# Supplementary note: VH and VL edits against a phage tail assembly protein

## The starting design and how it sat

The target was a phage tail assembly protein from Alteromonadales; the sequence used may be one domain of it. Every structure and every outcome below was computed by a structure prediction model, and none was measured in an assay.

Target sequence: MTEIIKLTFPVTVDGHEYAELNMRRPKVRDRLMVDKADISESESEIRYFSHLCEVSPDIIEELDWSDFVKLREALQAFLVSRPSV

The binder was an antibody Fv, with residues numbered sequentially along each chain.

Starting design, VH then VL: VH: DVQLQESGPSLVKPSQTLSLTCSVTGDSITRYWWSWIRKFPGNRLEYMGYVNDDGDTYYNPSLKSRISITRDTSKNQYYLDLNSVTTEDTATYYCANRHLDYWGQGTLVTVSA VL: DIVLTQSPATLSVTPGNSVSLSCRASQSILFLLHWYQQKSHESPRLLIKFASQLESGIPSRFSGSGSGTDFTLSINSVETEDFGMYFCQQGDTSLFTFGGGTKLEIK

Predicted complex (target, then binder):
């Protein structure tokens, strides 16, 4: 299951163009994979979105801030939704 | 159809600066991020750094004050300068884009007295 | 630095047989693991990106799997043009690092 995030400000990074990102529904394992090494909260969040969207961290770092906020909102929506299983 | 070609000296003396050029054809260098990678004798690969599409750079901390990566958009070229070389800098040097799907042919540089 | 350990260092195989090459990361690198082939006197060639995505123009006998720390490159029915070096590379940090390589050679 994935959520499509359309970018208001498409990005091109290293010749690769993105107008949207596809975020898959996170599992607890995904949060555990974000290493507890001494990295900043911002670096952890970039790795987390890179992992869930399956793109290079370079793409996440180049997003317009408003589109980055959409990733946070999509994640938050996954956390509150209740499937019938 | 992006193509990359390294050029420069094959022999450099210790303490000198190793200077290489990557010539890019088939597209503008301003569309990509550009890397230098080297392969030591014994097949060890090392990422050296990049210059991005805004001209900002990232360098391998192990090379920090010795390395400079620059570009000239009017010539469609980018460059590696590695200062104060030793015999341990003997390697095949490759240019490539940031995500390593385009590579040059590689050029062997030997550092020897 | 993230260390990638490839095993085995050398793999001898008769053409037509299948093989698997291993790459293990010293810490989780998520899905950010890429595989390259390098034949003698050639530059590296991207085979697999993001652990499992086959690069355009690469034969379908190549496949990749794994996530986190353990990754596998599989070659189904090895052909003579497949012999050479194979490297894994992590893209999880600004400093890319590479495995030490596996040499695939004819038995």
């Amino acid at each position: 299951m994935t959520e499509i995030i359309k970018l208001t400000f498409p990005v091109t990074v290293d010749g690769h163009e993105y107008a949207e990102l596809n975020m898959r529904r996170p599992k607890v394992r995904d949060r555990l994979m974000v290493d507890k090494a001494d990295i900043s909260e911002s670096e952890s969040e970039i790795r987390y979105f890179s992992h869930l969207c399956e793109v290079s961290p370079d793409i996440i770092e180049e997003l317009d801030w408003s589109d980055f906020v959409k990733l946070r909102e999509a994640l938050q929506a996954f956390l509150v939704s209740r499937p019938s299983v | 159809d992006v193509q990359l070609q390294e050029s420069g000296p094959s022999l450099v003396k210790p303490s000198q600066t190793l200077s290489l050029t990557c010539s890019v054809t088939g597209d503008s260098i301003t569309r990509y991020w550009w890397s230098w990678i080297r392969k030591f004798p014994g097949n060890r690969l090392e990422y050296m750094g990049y210059v991005n599409d805004d001209g900002d750079t990232y360098y391998n901390p192990s090379l920090k004050s010795r390395i400079s990566i620059t570009r000239d958009t009017s010539k469609n070229q980018y460059y590696l300068d590695l200062n104060s070389v030793t015999t341990e800098d003997t390697a095949t040097y490759y240019c490539a884009n940031r995500h390593l799907d385009y590579w040059g042919q590689g050029t062997l540089v030997t550092v020897s007295a | 630095d993230i260390v990638l350990t490839q095993s085995p260092a050398t793999l001898s195989v008769t053409p037509g047989n299948s093989v698997s090459l291993s790459c293990r990361a010293s810490q989780s690198i998520l899905f950010l693991l890429h595989w390259y082939q390098q034949k003698s006197h050639e530059s590296p060639r991207l085979l697999i990106k993001f652990a499992s995505q086959l690069e355009s123009g690469i034969p379908s006998r190549f496949s990749g799997s794994g996530s986190g720390t353990d990754f596998t490159l599989s070659i189904n029915s090895v052909e003579t043009e497949d012999f050479g070096m194979y490297f894994c590379q992590q893209g999880d940090t600004s400093l890319f690092t590479f495995g030490g390589g596996t040499k695939l050679e004819i038995k």

In the starting model, VH gripped the target loop around D14 and G15 and the nearby acidic residues D58 and E62. W33 lay against V13, D14, D58 and E62, R98 formed a salt bridge with D58, and H99 hydrogen-bonded to D14, S56 and D58. VL covered the neighbouring helical surface, where L30 touched M33, R47 and H51, L32 met P57, and D92 paired with R47.

Each round tested its edits on the incumbent, the best design so far. Edits were carried forward only when the modelled interaction got stronger.

## VH W33→Y

The first round replaced the CDR-H1 tryptophan with tyrosine, and the modelled interaction got far weaker. W33 had spread over V13, D14, D58 and E62 on the target, with its backbone hydrogen-bonded to D14. The model found no dependable placement for the variant. Tyrosine is aromatic too, but smaller, so lost contact area is a plausible reason. W33 stayed.

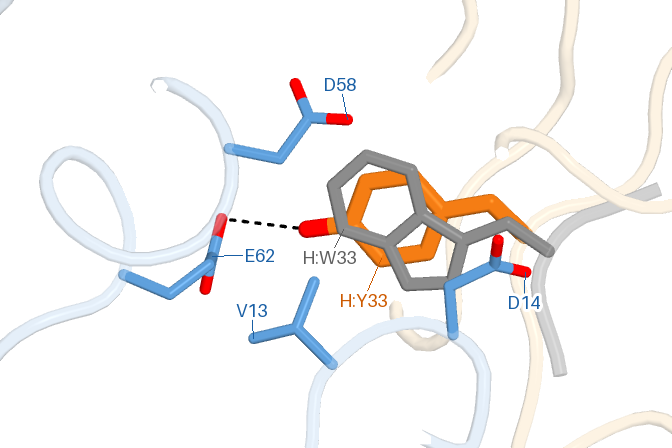
Close-up of VH W33→Y with target residues V13, D14, D58 and E62. Throughout, dashed lines are the polar contacts of just the one model drawn; some don't hold up in repeat predictions, and the text doesn't count them.

## VH N97→Y / VL D92→S

This round put a bulky tyrosine in CDR-H3 and a small serine in CDR-L3. The modelled interaction got far weaker, and both edits were dropped. N97 had hydrogen-bonded to target D14, while D92 had held R47 through a salt bridge. Serine carries no charge and could not keep that bridge, but no trustworthy pose emerged, and the pair cannot be separated.

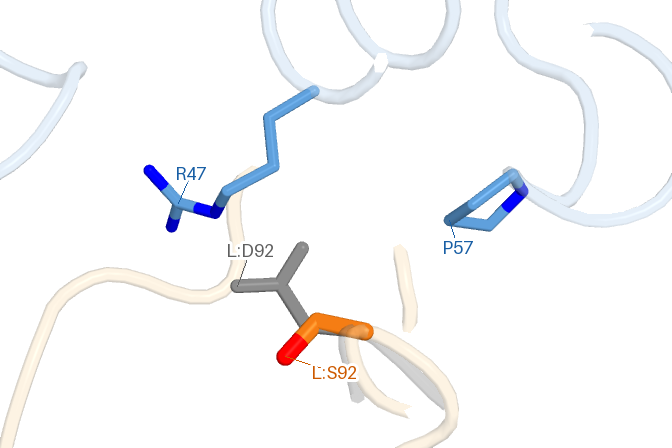
Close-up of VL D92→S, laid onto the earlier design's pose, with target residues R47 and P57.

## VH Y32→P / VH R98→L

Here CDR-H1 gained a proline and CDR-H3 exchanged arginine for leucine. The interaction was modelled as weaker, and the incumbent stood. Y32 had rested against D14 and G15, and R98 had bridged to D58. Leucine has no charge to offer an aspartate, which may have contributed, though the edits came together and the variant's pose was uncertain.

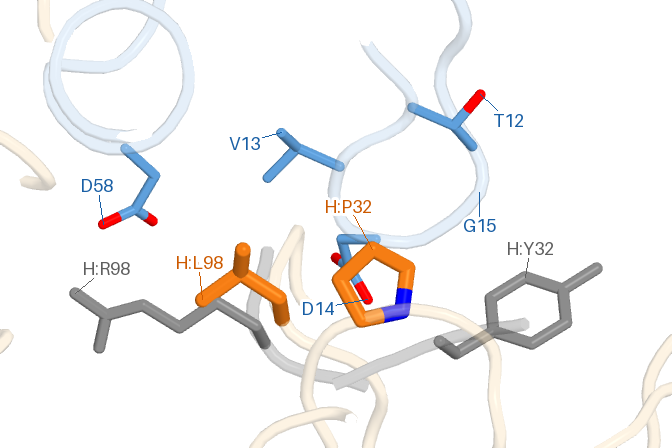
Close-up of VH R98→L and Y32→P, laid onto the earlier design's pose, with target residues T12, V13, D14, G15 and D58.

## VL L30→Y

A CDR-L1 leucine became tyrosine, and the modelled interaction was essentially unchanged, so leucine was kept. L30 had touched M33, R47 and H51; Y30 met V34 and R47 instead. Nearby, the backbone of D92 gained a hydrogen bond to R47 as that of S28 lost one. These exchanges may simply have balanced out.

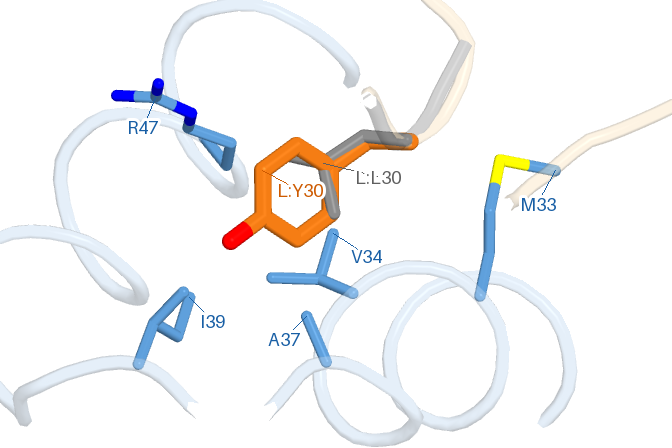
Close-up of VL L30→Y, with the old binder laid onto the new pose, and target residues M33, V34, A37, I39 and R47.

## VL D92→V

The CDR-L3 aspartate was replaced by valine, and the modelled interaction got stronger. This single edit joined the incumbent. The salt bridge between D92 and target R47 disappeared, and V92 lay against the same arginine. The side chain of S28 also picked up a hydrogen bond to the backbone of M33, in place of its own backbone's bond to R47. Valine may suit the nonpolar part of the long arginine side chain, but the contacts alone do not show why this outweighed a salt bridge.

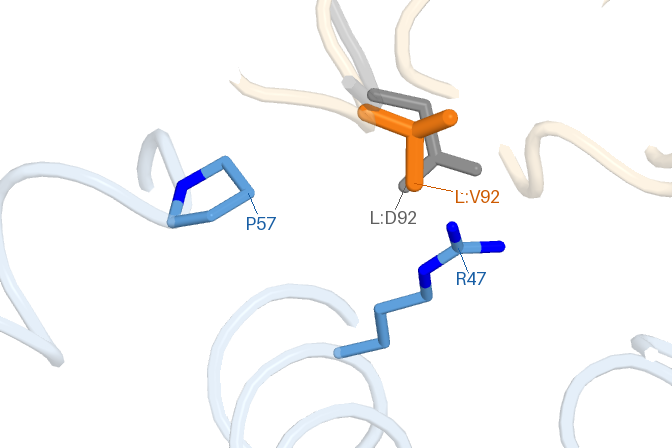
Close-up of VL D92→V with target residues R47 and P57.

## VL L30→K / VL L32→I

Two CDR-L1 leucines were changed, one to lysine and one to isoleucine. The modelled interaction got far weaker, and neither edit was kept. In the incumbent, L30 nestled among M33, V34, R47 and H51, and L32 touched P57. A lysine at position 30 would bring positive charge close to the target's R47, a likely source of repulsion. The change at L32 was not tested separately, and the pose was unreliable.

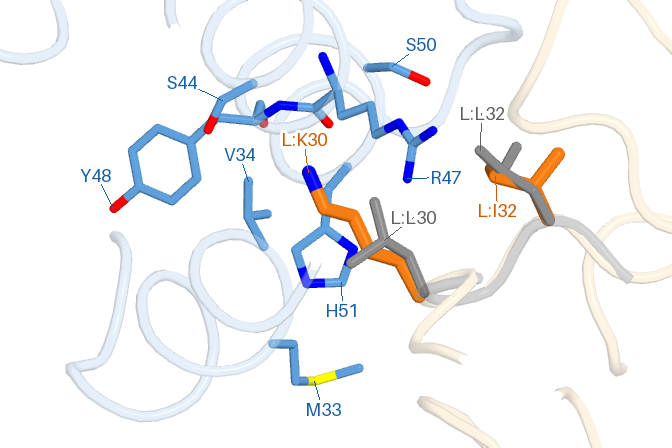
Close-up of VL L30→K and L32→I, laid onto the earlier design's pose, with target residues M33, V34, S44, R47, Y48, S50 and H51.

## VH Y32→A / VL L30→N

This round cut the VH tyrosine back to alanine and put polar asparagine at VL position 30. The modelled interaction got far weaker, leaving the incumbent in place. Y32 had covered D14 and G15, and L30 had sat against M33, V34, R47 and H51. Alanine is much smaller than tyrosine, and asparagine is less greasy than leucine; either loss could matter, but the pair hides their shares.

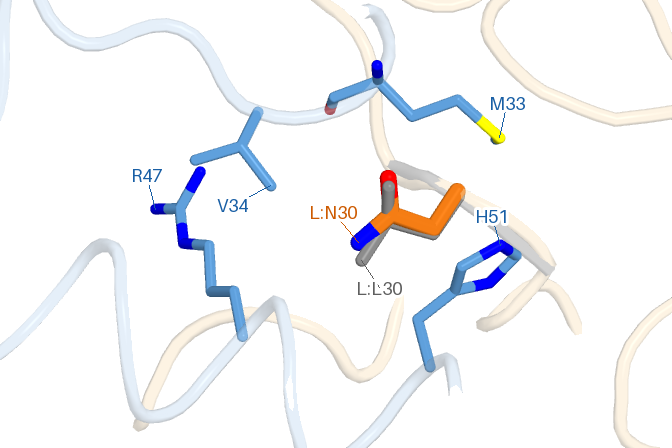
Close-up of VL L30→N with target residues M33, V34, R47 and H51.

## VH W33→Y, with V92 in place

The tryptophan-to-tyrosine edit was tried on the newer incumbent, and the modelled interaction again got far weaker. This time the new contacts could be read. Y33 kept V13 and the backbone hydrogen bond to D14, and gained a hydrogen bond to E62, but it no longer lay against D58. Extra VL contacts with K36 and A37 did not compensate. As before, the smaller ring probably covered too little of the target.

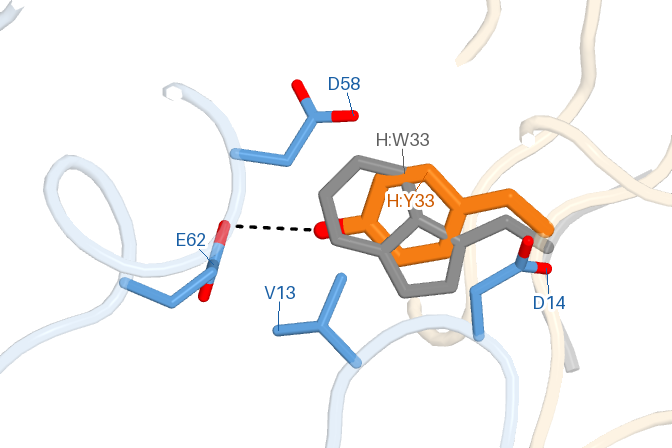
Close-up of VH W33→Y in the later background with target residues V13, D14, D58 and E62.

## VH Y32→D

Tyrosine 32 became aspartate, with no other change. The modelled interaction got far weaker, and Y32 was retained. The tyrosine had leaned on target residues D14 and G15. An aspartate there would lose the aromatic ring and set a negative charge near D14, so repulsion is a reasonable inference, although the model gave no firm pose to confirm it.

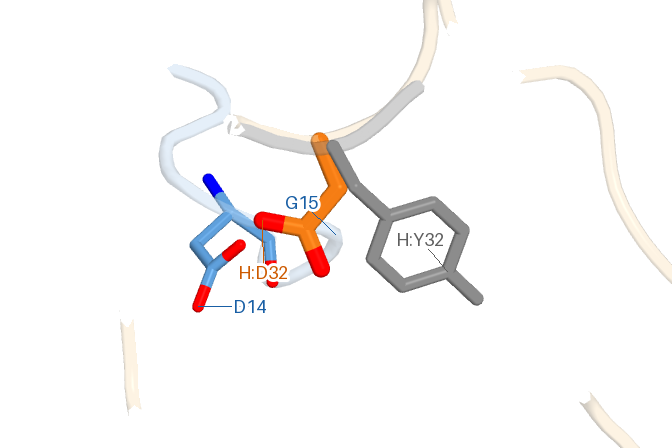
Close-up of VH Y32→D, laid onto the earlier design's pose, with target residues D14 and G15.

## VH R98→L / VH H99→Q

Two neighbouring CDR-H3 residues changed, arginine to leucine and histidine to glutamine. The modelled interaction got far weaker, and both were rejected. R98 had bridged to D58, while the H99 side chain had hydrogen-bonded to D14, S56 and D58. Leucine cannot replace the lost positive charge. Glutamine can still hydrogen-bond, so its share of the damage is unclear.

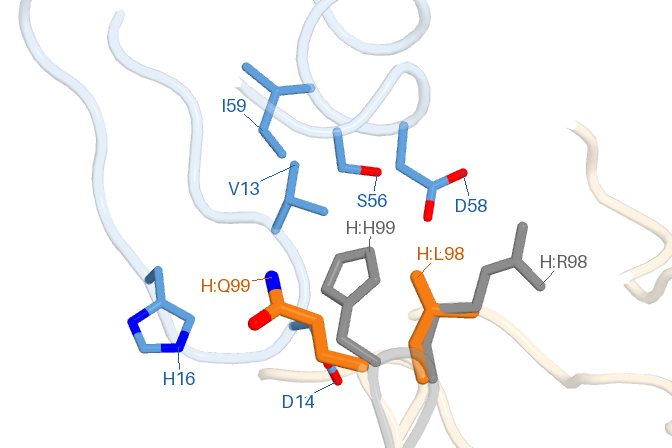
Close-up of VH H99→Q and R98→L, laid onto the earlier design's pose, with target residues V13, D14, H16, S56, D58 and I59.

## VH R98→Y / VL S28→A

Arginine 98 became tyrosine while a CDR-L1 serine became alanine. The modelled interaction got far weaker, so the incumbent was unchanged. Tyrosine is large but uncharged, and could not renew the salt bridge to D58. Alanine could not renew the side-chain hydrogen bond from S28 to the backbone of M33. Which loss weighed more is unresolved.

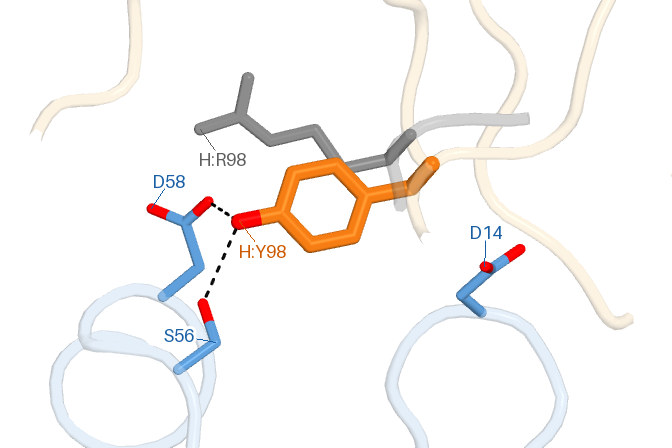
Close-up of VH R98→Y with target residues D14, S56 and D58.

## VH R98→K

Lysine took the place of arginine 98, alone and with the charge preserved. The modelled interaction still got weaker, though not drastically, and arginine was kept. K98 held the salt bridge to D58 and the backbone hydrogen bond to D14, but the side chain's contact with D14 was gone, as was H99's contact with S56. A new salt bridge from R31 to E17 did not make up the difference. Positive charge alone was apparently not enough; arginine's larger head group may matter.

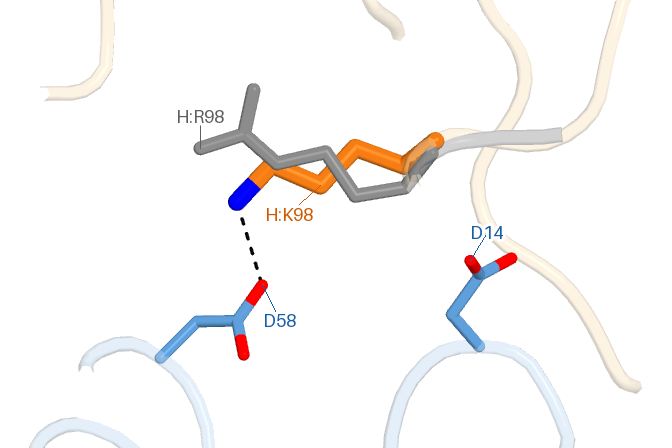
Close-up of VH R98→K with target residues D14 and D58.

## VL F50→L

The CDR-L2 phenylalanine became leucine, and the modelled interaction held level. The incumbent kept F50. Its ring had lain against V55, whereas L50 only grazed E54. Since so little changed overall, this edge contact probably contributed modestly.

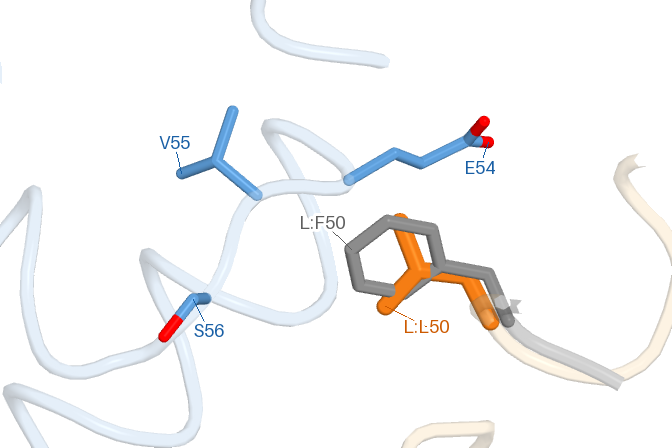
Close-up of VL F50→L with target residues E54, V55 and S56.

## VH H99→Y / VL F50→M

Histidine 99 was changed to tyrosine along with phenylalanine 50 to methionine. The modelled interaction got far weaker, and neither edit advanced. H99 had been hydrogen-bonded to D14, S56 and D58, and a bulkier tyrosine may not fit among them. Leucine at position 50 had made little difference, which hints at H99 as the more sensitive site, but methionine was never tested alone.

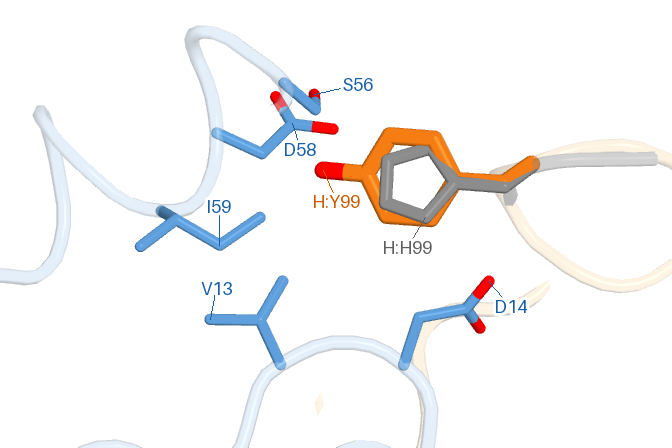
Close-up of VH H99→Y, laid onto the earlier design's pose, with target residues V13, D14, S56, D58 and I59.

## VL L30→Y / VL S94→K

Tyrosine returned at position 30, now joined by lysine at CDR-L3 position 94. The modelled interaction got stronger, and both edits entered the incumbent. Y30 kept contact with M33, V34, R47 and H51, and its side chain added a hydrogen bond to the backbone of D35. S94 had made no steady contact; K94 formed a salt bridge with E61, a natural match of opposite charges. Q53 also gained a hydrogen bond to E54. Y30 had been neutral in the earlier background, but K94 was not tested alone, so the credit stays shared.

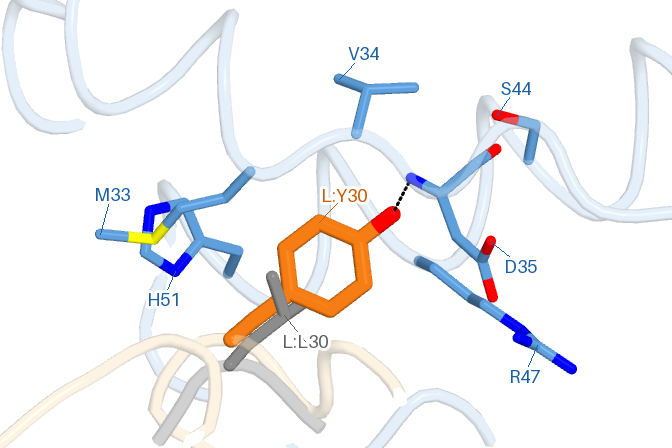
Close-up of VL L30→Y with target residues M33, V34, D35, S44, R47 and H51.

## VH N97→S / VL F31→L

A CDR-H3 asparagine became serine, and a CDR-L1 phenylalanine became leucine. The modelled interaction got stronger, and both edits were carried forward. S97 still touched D14 but lost the hydrogen bond N97 had made. L31 kept H51, reached E54, and gained a backbone hydrogen bond to H51. The backbone of R31 newly bonded to D14, while W33, R98 and H99 eased off that residue. The smaller side chains may have allowed a better overall fit, but neither edit can be credited alone.

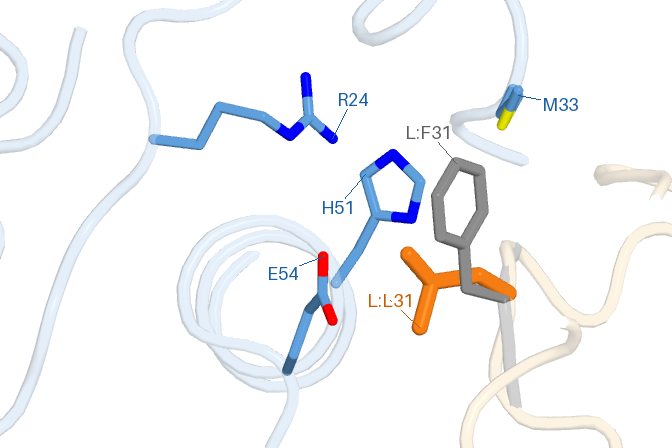
Close-up of VL F31→L with target residues R24, M33, H51 and E54.

## VH R98→G / VL S28→V

Arginine 98 was stripped to glycine, and serine 28 became valine. The modelled interaction got far weaker, and both were discarded. Glycine has no side chain to bridge to D58, and valine cannot hydrogen-bond to the backbone of M33 as S28 had. Both losses are plausible causes, and the round does not separate them.

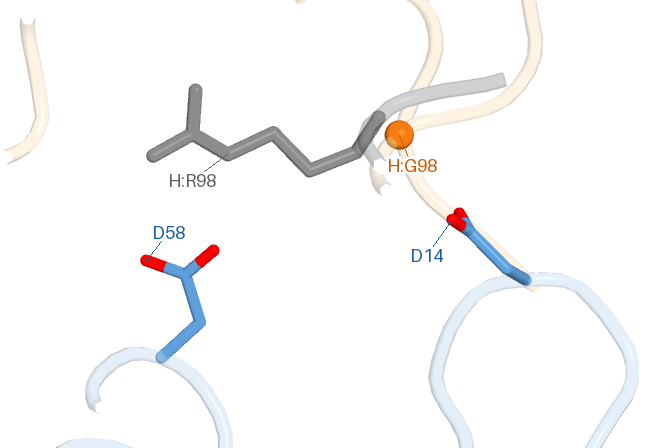
Close-up of VH R98→G, laid onto the earlier design's pose, with target residues D14 and D58.

## The final design

The overall best was the incumbent carrying VL D92→V, L30→Y, S94→K and F31→L with VH N97→S. Its modelled interaction was far stronger than that of the starting design, and its predicted interface was confident.

Final design, VH then VL: VH: DVQLQESGPSLVKPSQTLSLTCSVTGDSITRYWWSWIRKFPGNRLEYMGYVNDDGDTYYNPSLKSRISITRDTSKNQYYLDLNSVTTEDTATYYCASRHLDYWGQGTLVTVSA VL: DIVLTQSPATLSVTPGNSVSLSCRASQSIYLLLHWYQQKSHESPRLLIKFASQLESGIPSRFSGSGSGTDFTLSINSVETEDFGMYFCQQGVTKLFTFGGGTKLEIK

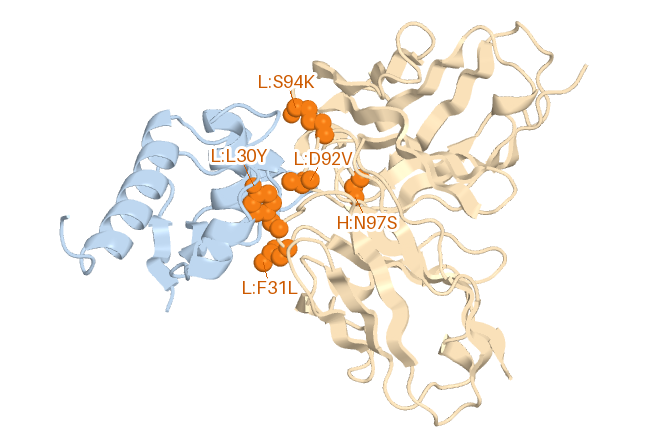
The whole final complex, with the target in pale blue, the binder in pale orange, and side chains that differ from the start as orange spheres.

## What this target wants from a binder

The predictions favor a VH that meets the acidic patch of D14, D58 and E62 with a large aromatic residue and a positive charge. Position 33 wants tryptophan: tyrosine failed to match it in both backgrounds. Position 98 wants arginine. Lysine alone was weaker, and leucine, tyrosine and glycine also fell short, though always alongside other edits. Position 32 favors tyrosine, with aspartate the clearest thing to avoid; alanine and proline fared poorly only in pairs. Histidine looks best at 99, but its replacements were never isolated. At 97, small serine was accepted in a winning pair, whereas tyrosine appeared in a losing one.

On VL, valine at 92 is the clearest gain, resting against R47. Position 30 suits leucine or tyrosine, while lysine and asparagine went with large losses in paired rounds. Lysine at 94, facing E61, and leucine at 31, against H51 and E54, are promising but unproven alone. Position 50 tolerates leucine. Serine at 28 is worth keeping for its hydrogen bond to M33, although its own importance remains untested.

In general, the predictions favor positive charge near the target's acidic residues, and broad side chains where W33 and Y32 sit. They advise against placing new negative charge beside D14, or trading away R98.